# Substitutions in a nanobody against a DUF7710 domain

The target was a DUF7710 domain-containing protein from Methylosinus.

Target sequence: MVDVWVFNGNSSRFPSAIFVSKDKAMQWASEKGLAGTLTKYPVDIPLYDYAIENGWFKPKSEKHCSSEFIGNFSSASQDHIHIGSEDPSC

Starting nanobody, numbered sequentially: QVQLVESGGGLVQPGGSLRLSCAASGFTSDDYLAAWFRQAPGKEREGVSWLNTLDGIATYVDSVKDRFTISRHNANNTVYLQMNMLKPEDTAIYYCAARDYFTSNRDEEDFDYWGQGTQVTVSS

Predicted structure:
Amino acid sequence: MVDVWVFNGNSSRFPSAIFVSKDKAMQWASEKGLAGTLTKYPVDIPLYDYAIENGWFKPKSEKHCSSEFIGNFSSASQDHIHIGSEDPSC
Amino acid sequence: QVQLVESGGGLVQPGGSLRLSCAASGFTSDDYLAAWFRQAPGKEREGVSWLNTLDGIATYVDSVKDRFTISRHNANNTVYLQMNMLKPEDTAIYYCAARDYFTSNRDEEDFDYWGQGTQVTVSS
């Protein structure tokens, strides 16, 4: 199973970069002073199916199995990193 | 387990302001879709506002747009609803709700976690 790391800038509609290596993604984001979210995605596995497989989501109704629901689905349980976000004051 | 605890309700005069708080705990992720719902006496519970904490995008029903603001304070994982220019028709029990997935659906049955509710009364 191959995973990739997808970067979305805070204001972008589309991801601006995809990396196999988390370390390369983090290094690139740091070097460019970027702000956004870096999210781990499984390759060839839709997020809806991935969430069900991992027990993160259980459909409760026919609406939860509709094309619109499936096509727009993502899970907050995916590994993700906020980059360059608000002041992390201790 | 996920817990949502509301506070900040009370009695206020028309035109006044209140800020509701929803302390969230027990999530395995730092992000979720948060929502405020309300139920007026004799009416069905209705959505009021939604906040996707991952991208910071907030949405509102038309009747509260420009008067209510949903936000989250990340350090204490608390979601707020700032309610300004309150009207008698805003009188209701306000519920905090949340779910740990993102999609376009925002109806009450699409939320897995609920607080106990806090009463807001707007009367002269």

All structures and effects described here were computed, and none was measured.

## 1. T103→V and S104→G

In the binder's CDR3, T103 lay against target F69 and hydrogen-bonded to its backbone, while S104 hydrogen-bonded to target E68. The predicted effect of T103→V with S104→G was weaker binding, so the starting design remained the template.

V103 touched target F69, N72 and F73, but G104 only grazed F69, and binder F102 lost its backbone bond to target S74. The loop may have sat less securely, though neither substitution could be blamed separately.

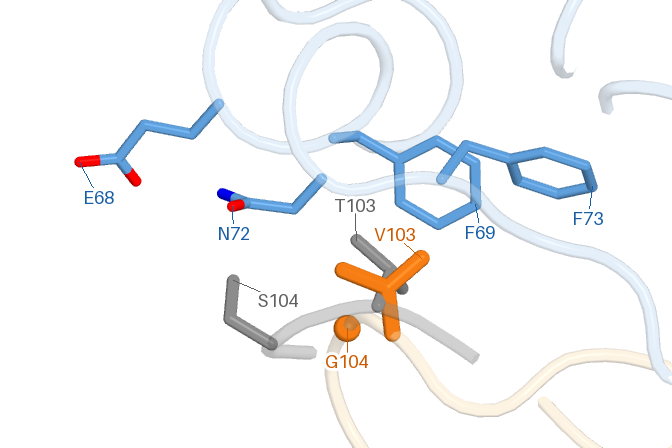
T103→V and S104→G near target E68, F69, N72 and F73, with old side chains gray, new ones orange and target residues blue. The close-ups each come from a single predicted structure, whose polar contacts are dashed; only those that persist from model to model count as bonds in the text.

## 2. Y101→M and N105→D

Y101 in CDR3 nestled among target F57, F69 and F73, and N105 touched target K63 and F69. Together, Y101→M and N105→D made the binder a much poorer predicted partner, and the template was kept.

The mutant could not be placed reliably on the target. Flexible methionine may have been a poor replacement for a flat ring among phenylalanines, and aspartate may have been unwelcome near the acidic target E68.

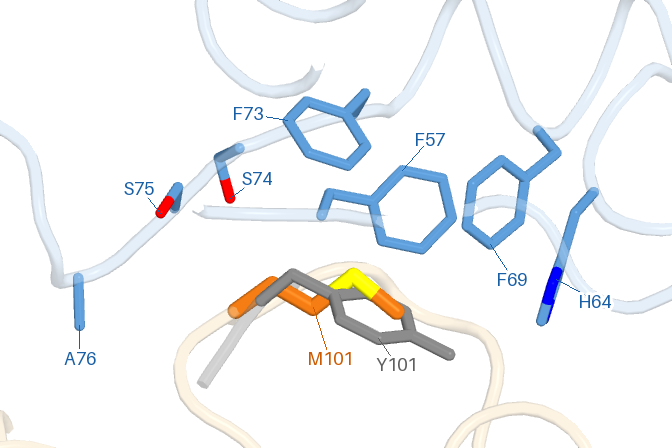
Y101→M with target F57, F69 and F73.

## 3. D100→F and E109→T

In CDR3, D100 shared a backbone hydrogen bond with target A76, and E109 formed a salt bridge with target K63. When D100→F and E109→T were introduced, predicted binding weakened sharply, and both were discarded.

No dependable complex emerged. Threonine could not supply the salt bridge, and a bulky phenylalanine might have disturbed the backbone pairing.

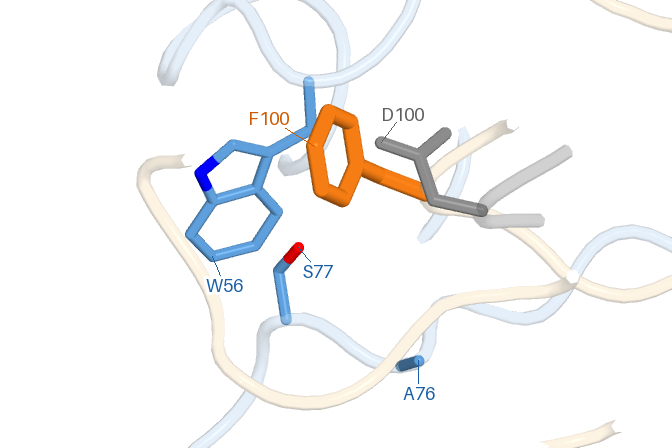
D100→F with target W56, A76 and S77.

## 4. G56→R and N105→F

G56 in CDR2 had no steady contact with the target, whereas N105 lay against target K63 and F69. Relative to the template, G56→R with N105→F strengthened the predicted association, and this mutant became the new template.

R56 hydrogen-bonded to target N10, and F105 covered target E68 as well as K63 and F69. A longer reach from CDR2 and a broader nonpolar face in CDR3 could each have contributed.

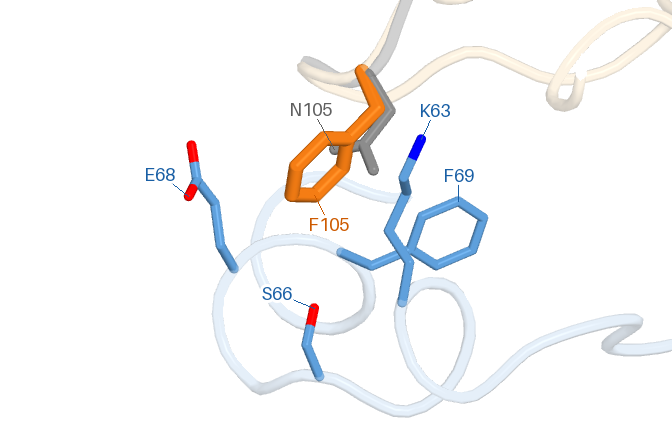
N105→F with target K63, E68 and F69.

## 5. Y101→Q and F102→V

Next to Y101 and its cluster of target phenylalanines, binder F102 rested on target A76 and paired through its backbone with target S74. With Y101→Q and F102→V, the complex was expected to be far less stable, so the template stood.

The binding arrangement became uncertain. Removing adjacent aromatic rings probably took away much of the surface that seated CDR3.

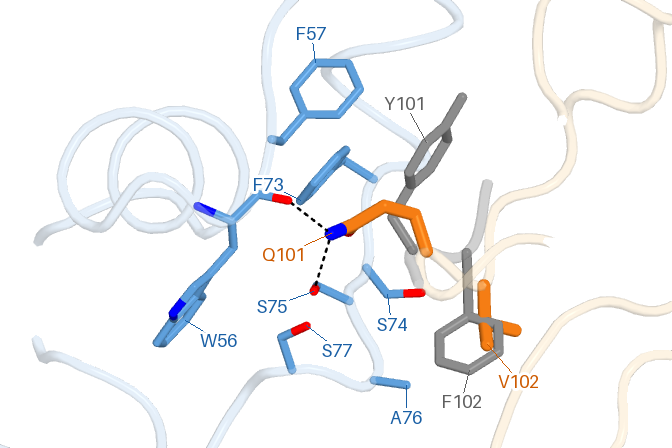
Y101→Q and F102→V with target F57, F73, S74 and A76.

## 6. Y101→N and F102→H

The same binder pair, which spanned the target's phenylalanines and its S74–A76 loop segment, next received Y101→N and F102→H. In silico, these substitutions lowered affinity greatly and were dropped.

Again the mutant found no convincing position. Histidine preserved a ring at 102, but both replacements were more polar, which probably suited this largely nonpolar surface poorly.

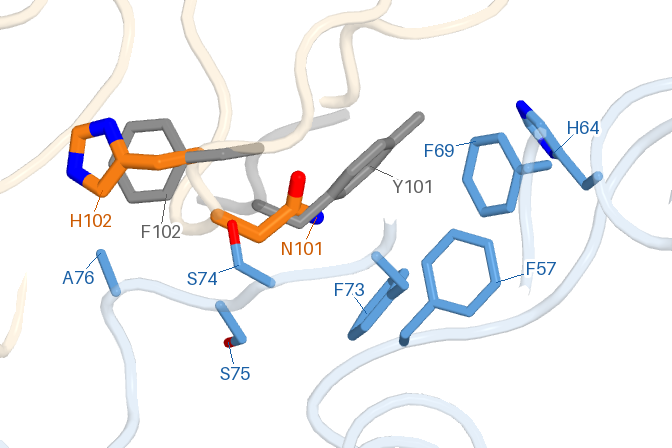
Y101→N and F102→H with target F57, F69, F73 and A76.

## 7. T103→G

T103 still touched target F69 and hydrogen-bonded to its backbone. The computed effect of T103→G alone was stronger binding, and the substitution joined the template.

G103 merely brushed target N72, but binder S104 gained a hydrogen bond to that residue. Removing the branched side chain may have let the loop settle against the helix, a freedom that valine would not have offered in mutant 1. The threonine's own hydrogen bond was evidently dispensable.

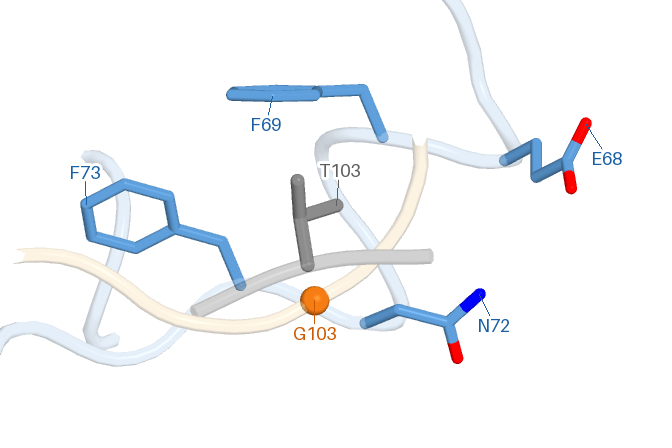
T103→G with target E68, F69, N72 and F73.

## 8. S104→D

S104 now lay against target E68 and hydrogen-bonded to its backbone and to target N72. S104→D made the binder engage the target less well in the prediction and was not retained.

D104 kept a bond to N72 but lost the one to the E68 backbone and brought a negative charge close to that glutamate. Repulsion probably added to the cost. Like glycine in mutant 1, aspartate failed to reproduce the serine's bond to E68.

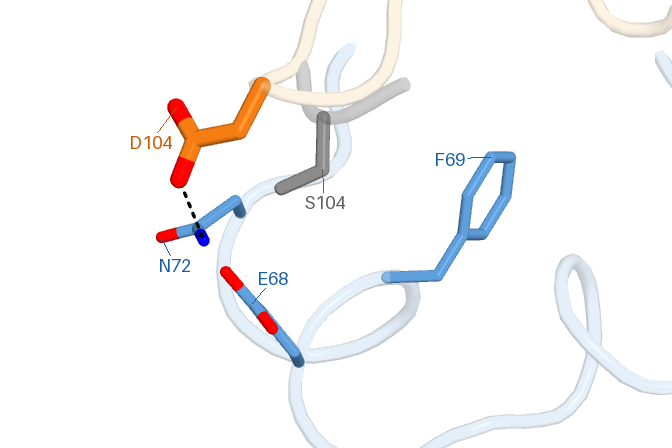
S104→D with target E68, F69 and N72.

## 9. D31→Q and Y101→N

D31 in CDR1 hydrogen-bonded to H80 and H82 on a target strand, while Y101 occupied the target's aromatic patch. Once D31→Q and Y101→N were introduced, modelled binding fell steeply, leaving the template unchanged.

The model gave no trustworthy placement. Separate parts of the interface had been altered at once, so either substitution, or both, could have been responsible.

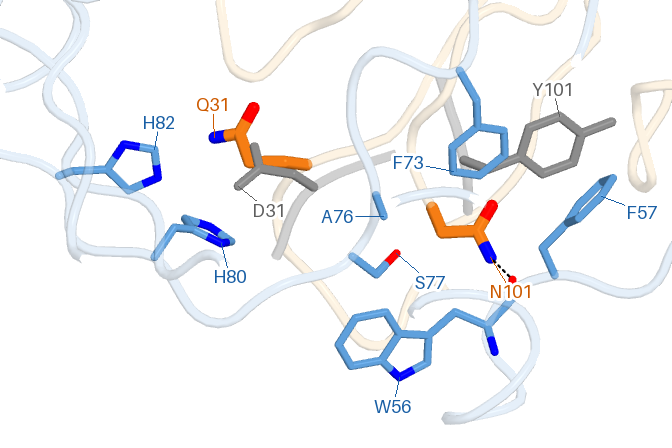
D31→Q and Y101→N with target F57, F73, H80 and H82.

## 10. S29→N and Y101→Q

S29 in CDR1 touched target A76 and hydrogen-bonded to its backbone, and Y101 contacted target F57, F69 and F73. Compared with the template, S29→N with Y101→Q greatly weakened the predicted association and was set aside.

N29 stayed against A76 but bonded to target S77 instead. Q101 bonded to the backbone of target W56 and, of the phenylalanines, retained only F73. Binder F105 also lost target K63 and E68. The new polar contacts apparently could not compensate for the lost packing.

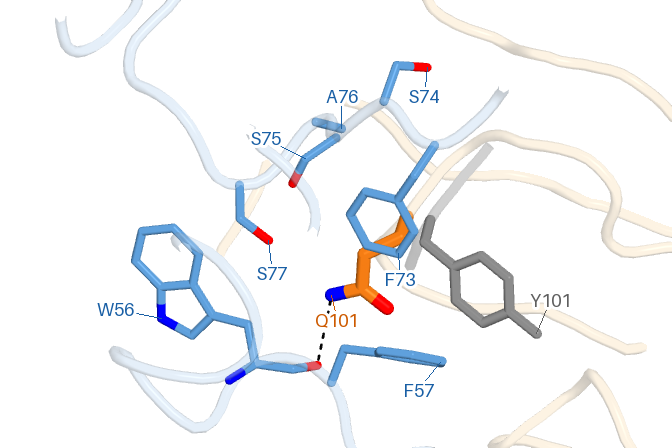
Y101→Q with target W56, F57 and F73.

## 11. D31→L and L54→I

D31 bonded to target H80 and H82, and L54 in CDR2 leaned on H80. Given D31→L and L54→I, the modelled complex was much less stable, and neither was carried forward.

L31 touched both histidines but could not hydrogen-bond to them, a role that passed to binder D30. I54 left H80 and only skimmed target T37, while binder S29 lost its packing against target A76. CDR1 seemed to have shifted unfavorably.

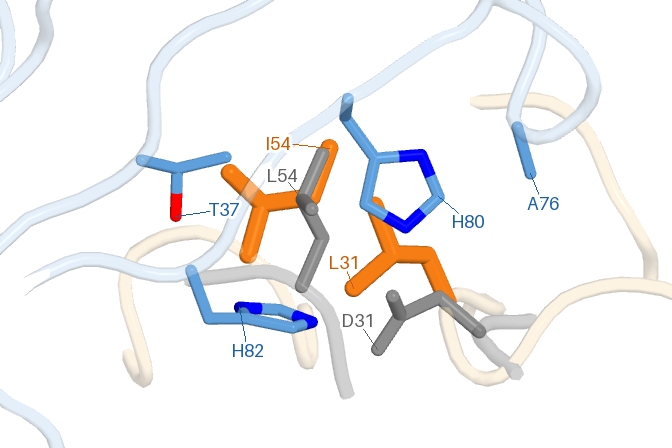
D31→L and L54→I with target T37, H80 and H82.

## 12. T28→K

T28 in CDR1 made only glancing contact with target S77. In silico, T28→K left affinity essentially unaltered, and the template kept its threonine.

K28 had no persistent partner on the target. At this edge of the interface, the lysine probably pointed into solvent.

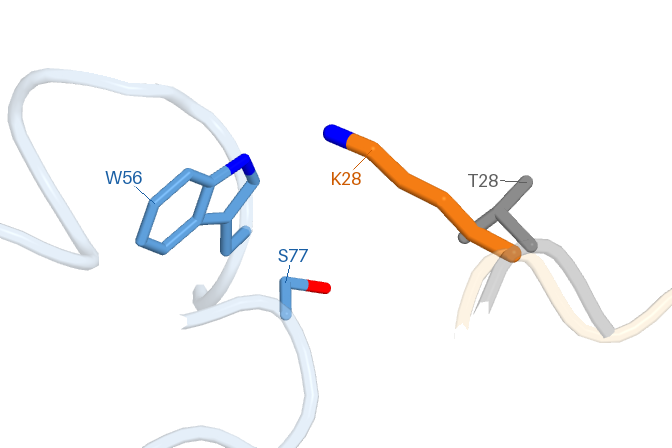
T28→K with target W56 and S77.

## 13. Y32→K

Y32, also in CDR1, only lightly touched target A76. The predicted effect of Y32→K was far weaker binding, so the tyrosine stayed.

The mutant had no well-defined position on the target, a result that so slight a contact did not explain. The ring may have supported the binder's own loops.

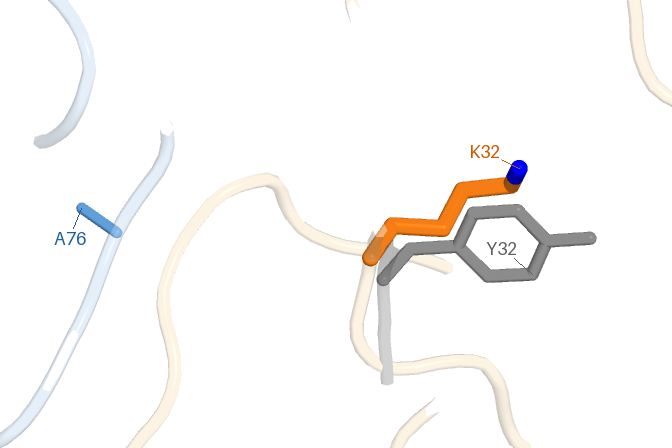
Y32→K with target A76.

## 14. D31→L

D31, the hydrogen-bond partner of target H80 and H82, was next changed alone. D31→L made the binder a far worse partner by prediction and was rejected.

L31 lay against target A76 and H80. Binder D30 picked up a bond to H82, and S29 again lost its packing against A76. Leucine at 31 thus sufficed for a large penalty, probably because nonpolar contact could not replace the carboxylate's bonds to the histidines.

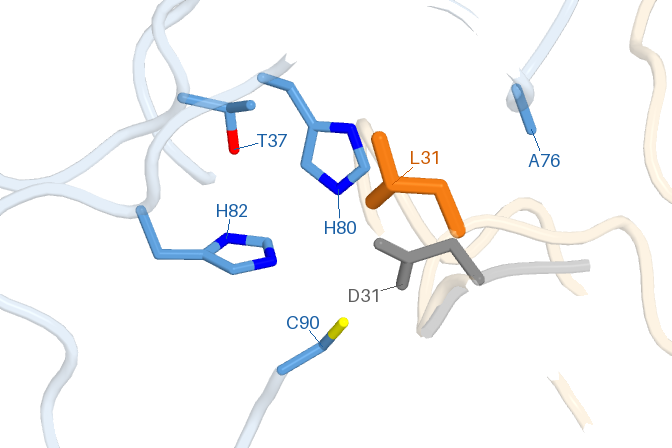
D31→L with target A76, H80 and H82.

## 15. D31→Q and S104→W

D31 held the target's H80 and H82, while S104 bonded to the helix at target E68 and N72. When D31→Q and S104→W were introduced, expected binding deteriorated severely, and the template was retained.

No credible arrangement was found. Tryptophan may have been too large for the serine's niche, compounding any loss at the histidines.

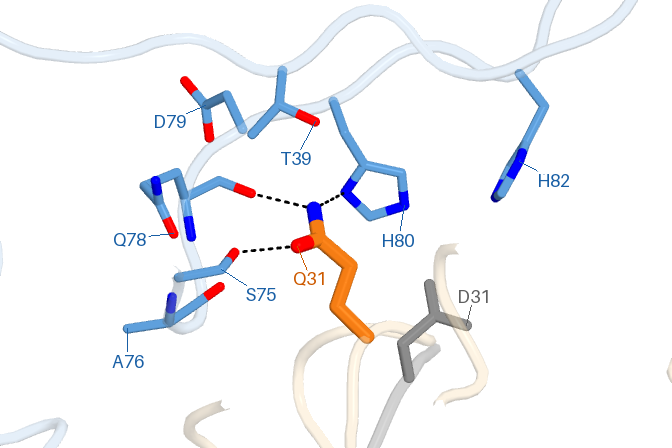
D31→Q with target A76, H80 and H82.

## 16. D31→Q and D112→E

In the template, D31 bonded to target H80 and H82, and D112 in CDR3 formed a salt bridge with target K60. Relative to that design, D31→Q with D112→E weakened the predicted association and was not adopted.

E112 preserved the salt bridge. Q31 bonded to H80 but not H82, and binder S29 no longer lay against target A76. The longer, neutral side chain at 31 was therefore the likelier cause, although it was never tested alone.

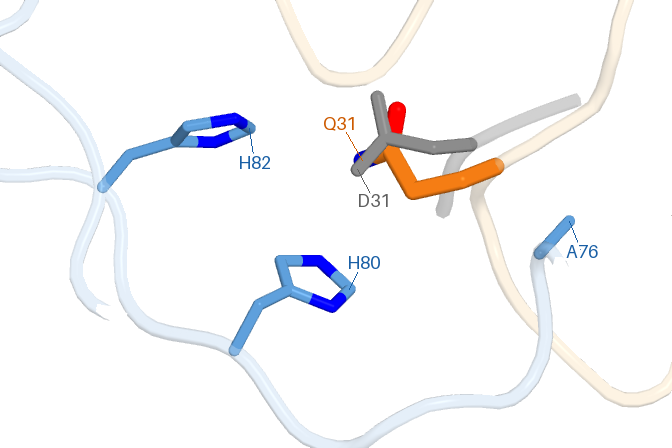
D31→Q with target A76, H80 and H82.

## 17. D55→H and R106→L

Neither D55 in CDR2 nor R106 in CDR3 had a steady contact with the target. With D55→H and R106→L, the complex was predicted to be more stable, and both entered the template.

H55 rested against target N8. Binder L54 gained packing and a backbone hydrogen bond with target T37, and D31 now also lay against target H80. L106 remained out of contact. A closer fit of CDR2 to the target's strands was a plausible explanation, but an indirect contribution from L106 could not be excluded.

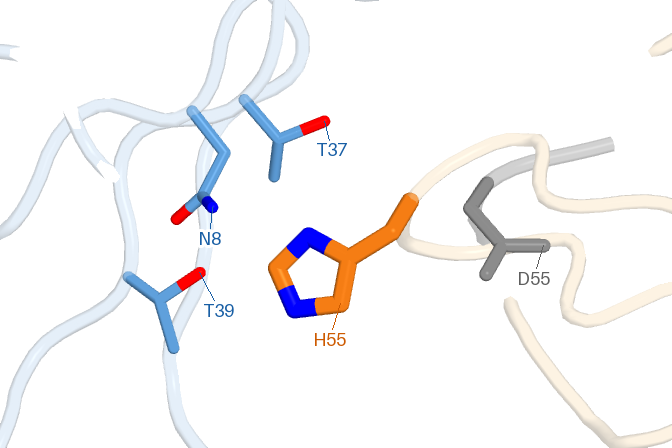
D55→H with target N8, T37 and T39.

## The best design and what the target favored

Mutant 17 was the best design, carrying D55→H, G56→R, T103→G, N105→F and R106→L. Its predicted binding was far better than that of the starting nanobody, and its interface was modelled with confidence.

Final sequence: QVQLVESGGGLVQPGGSLRLSCAASGFTSDDYLAAWFRQAPGKEREGVSWLNTLHRIATYVDSVKDRFTISRHNANNTVYLQMNMLKPEDTAIYYCAARDYFGSFLDEEDFDYWGQGTQVTVSS

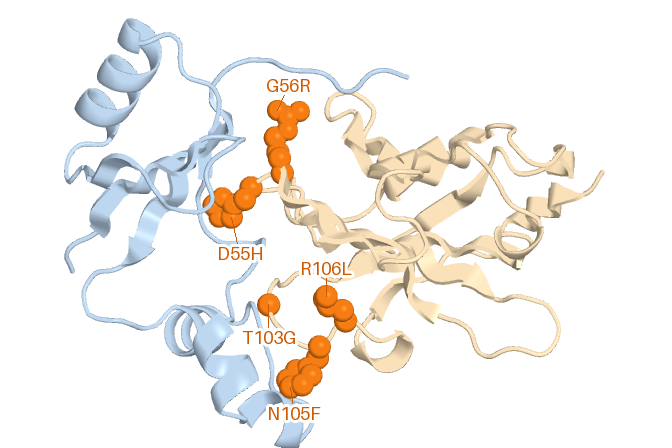
The final complex, with the target pale blue, the binder pale orange and side chains differing from the start as orange spheres.

The predictions favored an aromatic core in CDR3, with Y101 among target F57, F69 and F73, and F102 along target S74–A76. Every mutant lacking Y101 fared far worse, although each carried a second substitution. At the target helix, they favored glycine at 103 and a small, neutral hydrogen-bond donor at 104 facing E68 and N72. F105 added nonpolar cover nearby, and acidic E109 and D110 paired with target K63.

In CDR1, the predictions favored aspartate at 31 for target H80 and H82, and tyrosine over lysine at 32, while position 28 tolerated lysine. In CDR2, L54, H55 and R56 reached target T37, N8 and N10 respectively, though the benefits of H55, R56, F105 and L106 were seen only in pairs.

The changes to avoid, according to the predictions, were removing the ring at 101, placing leucine or probably glutamine at 31, putting lysine at 32, and introducing negative charge at 104 beside target E68.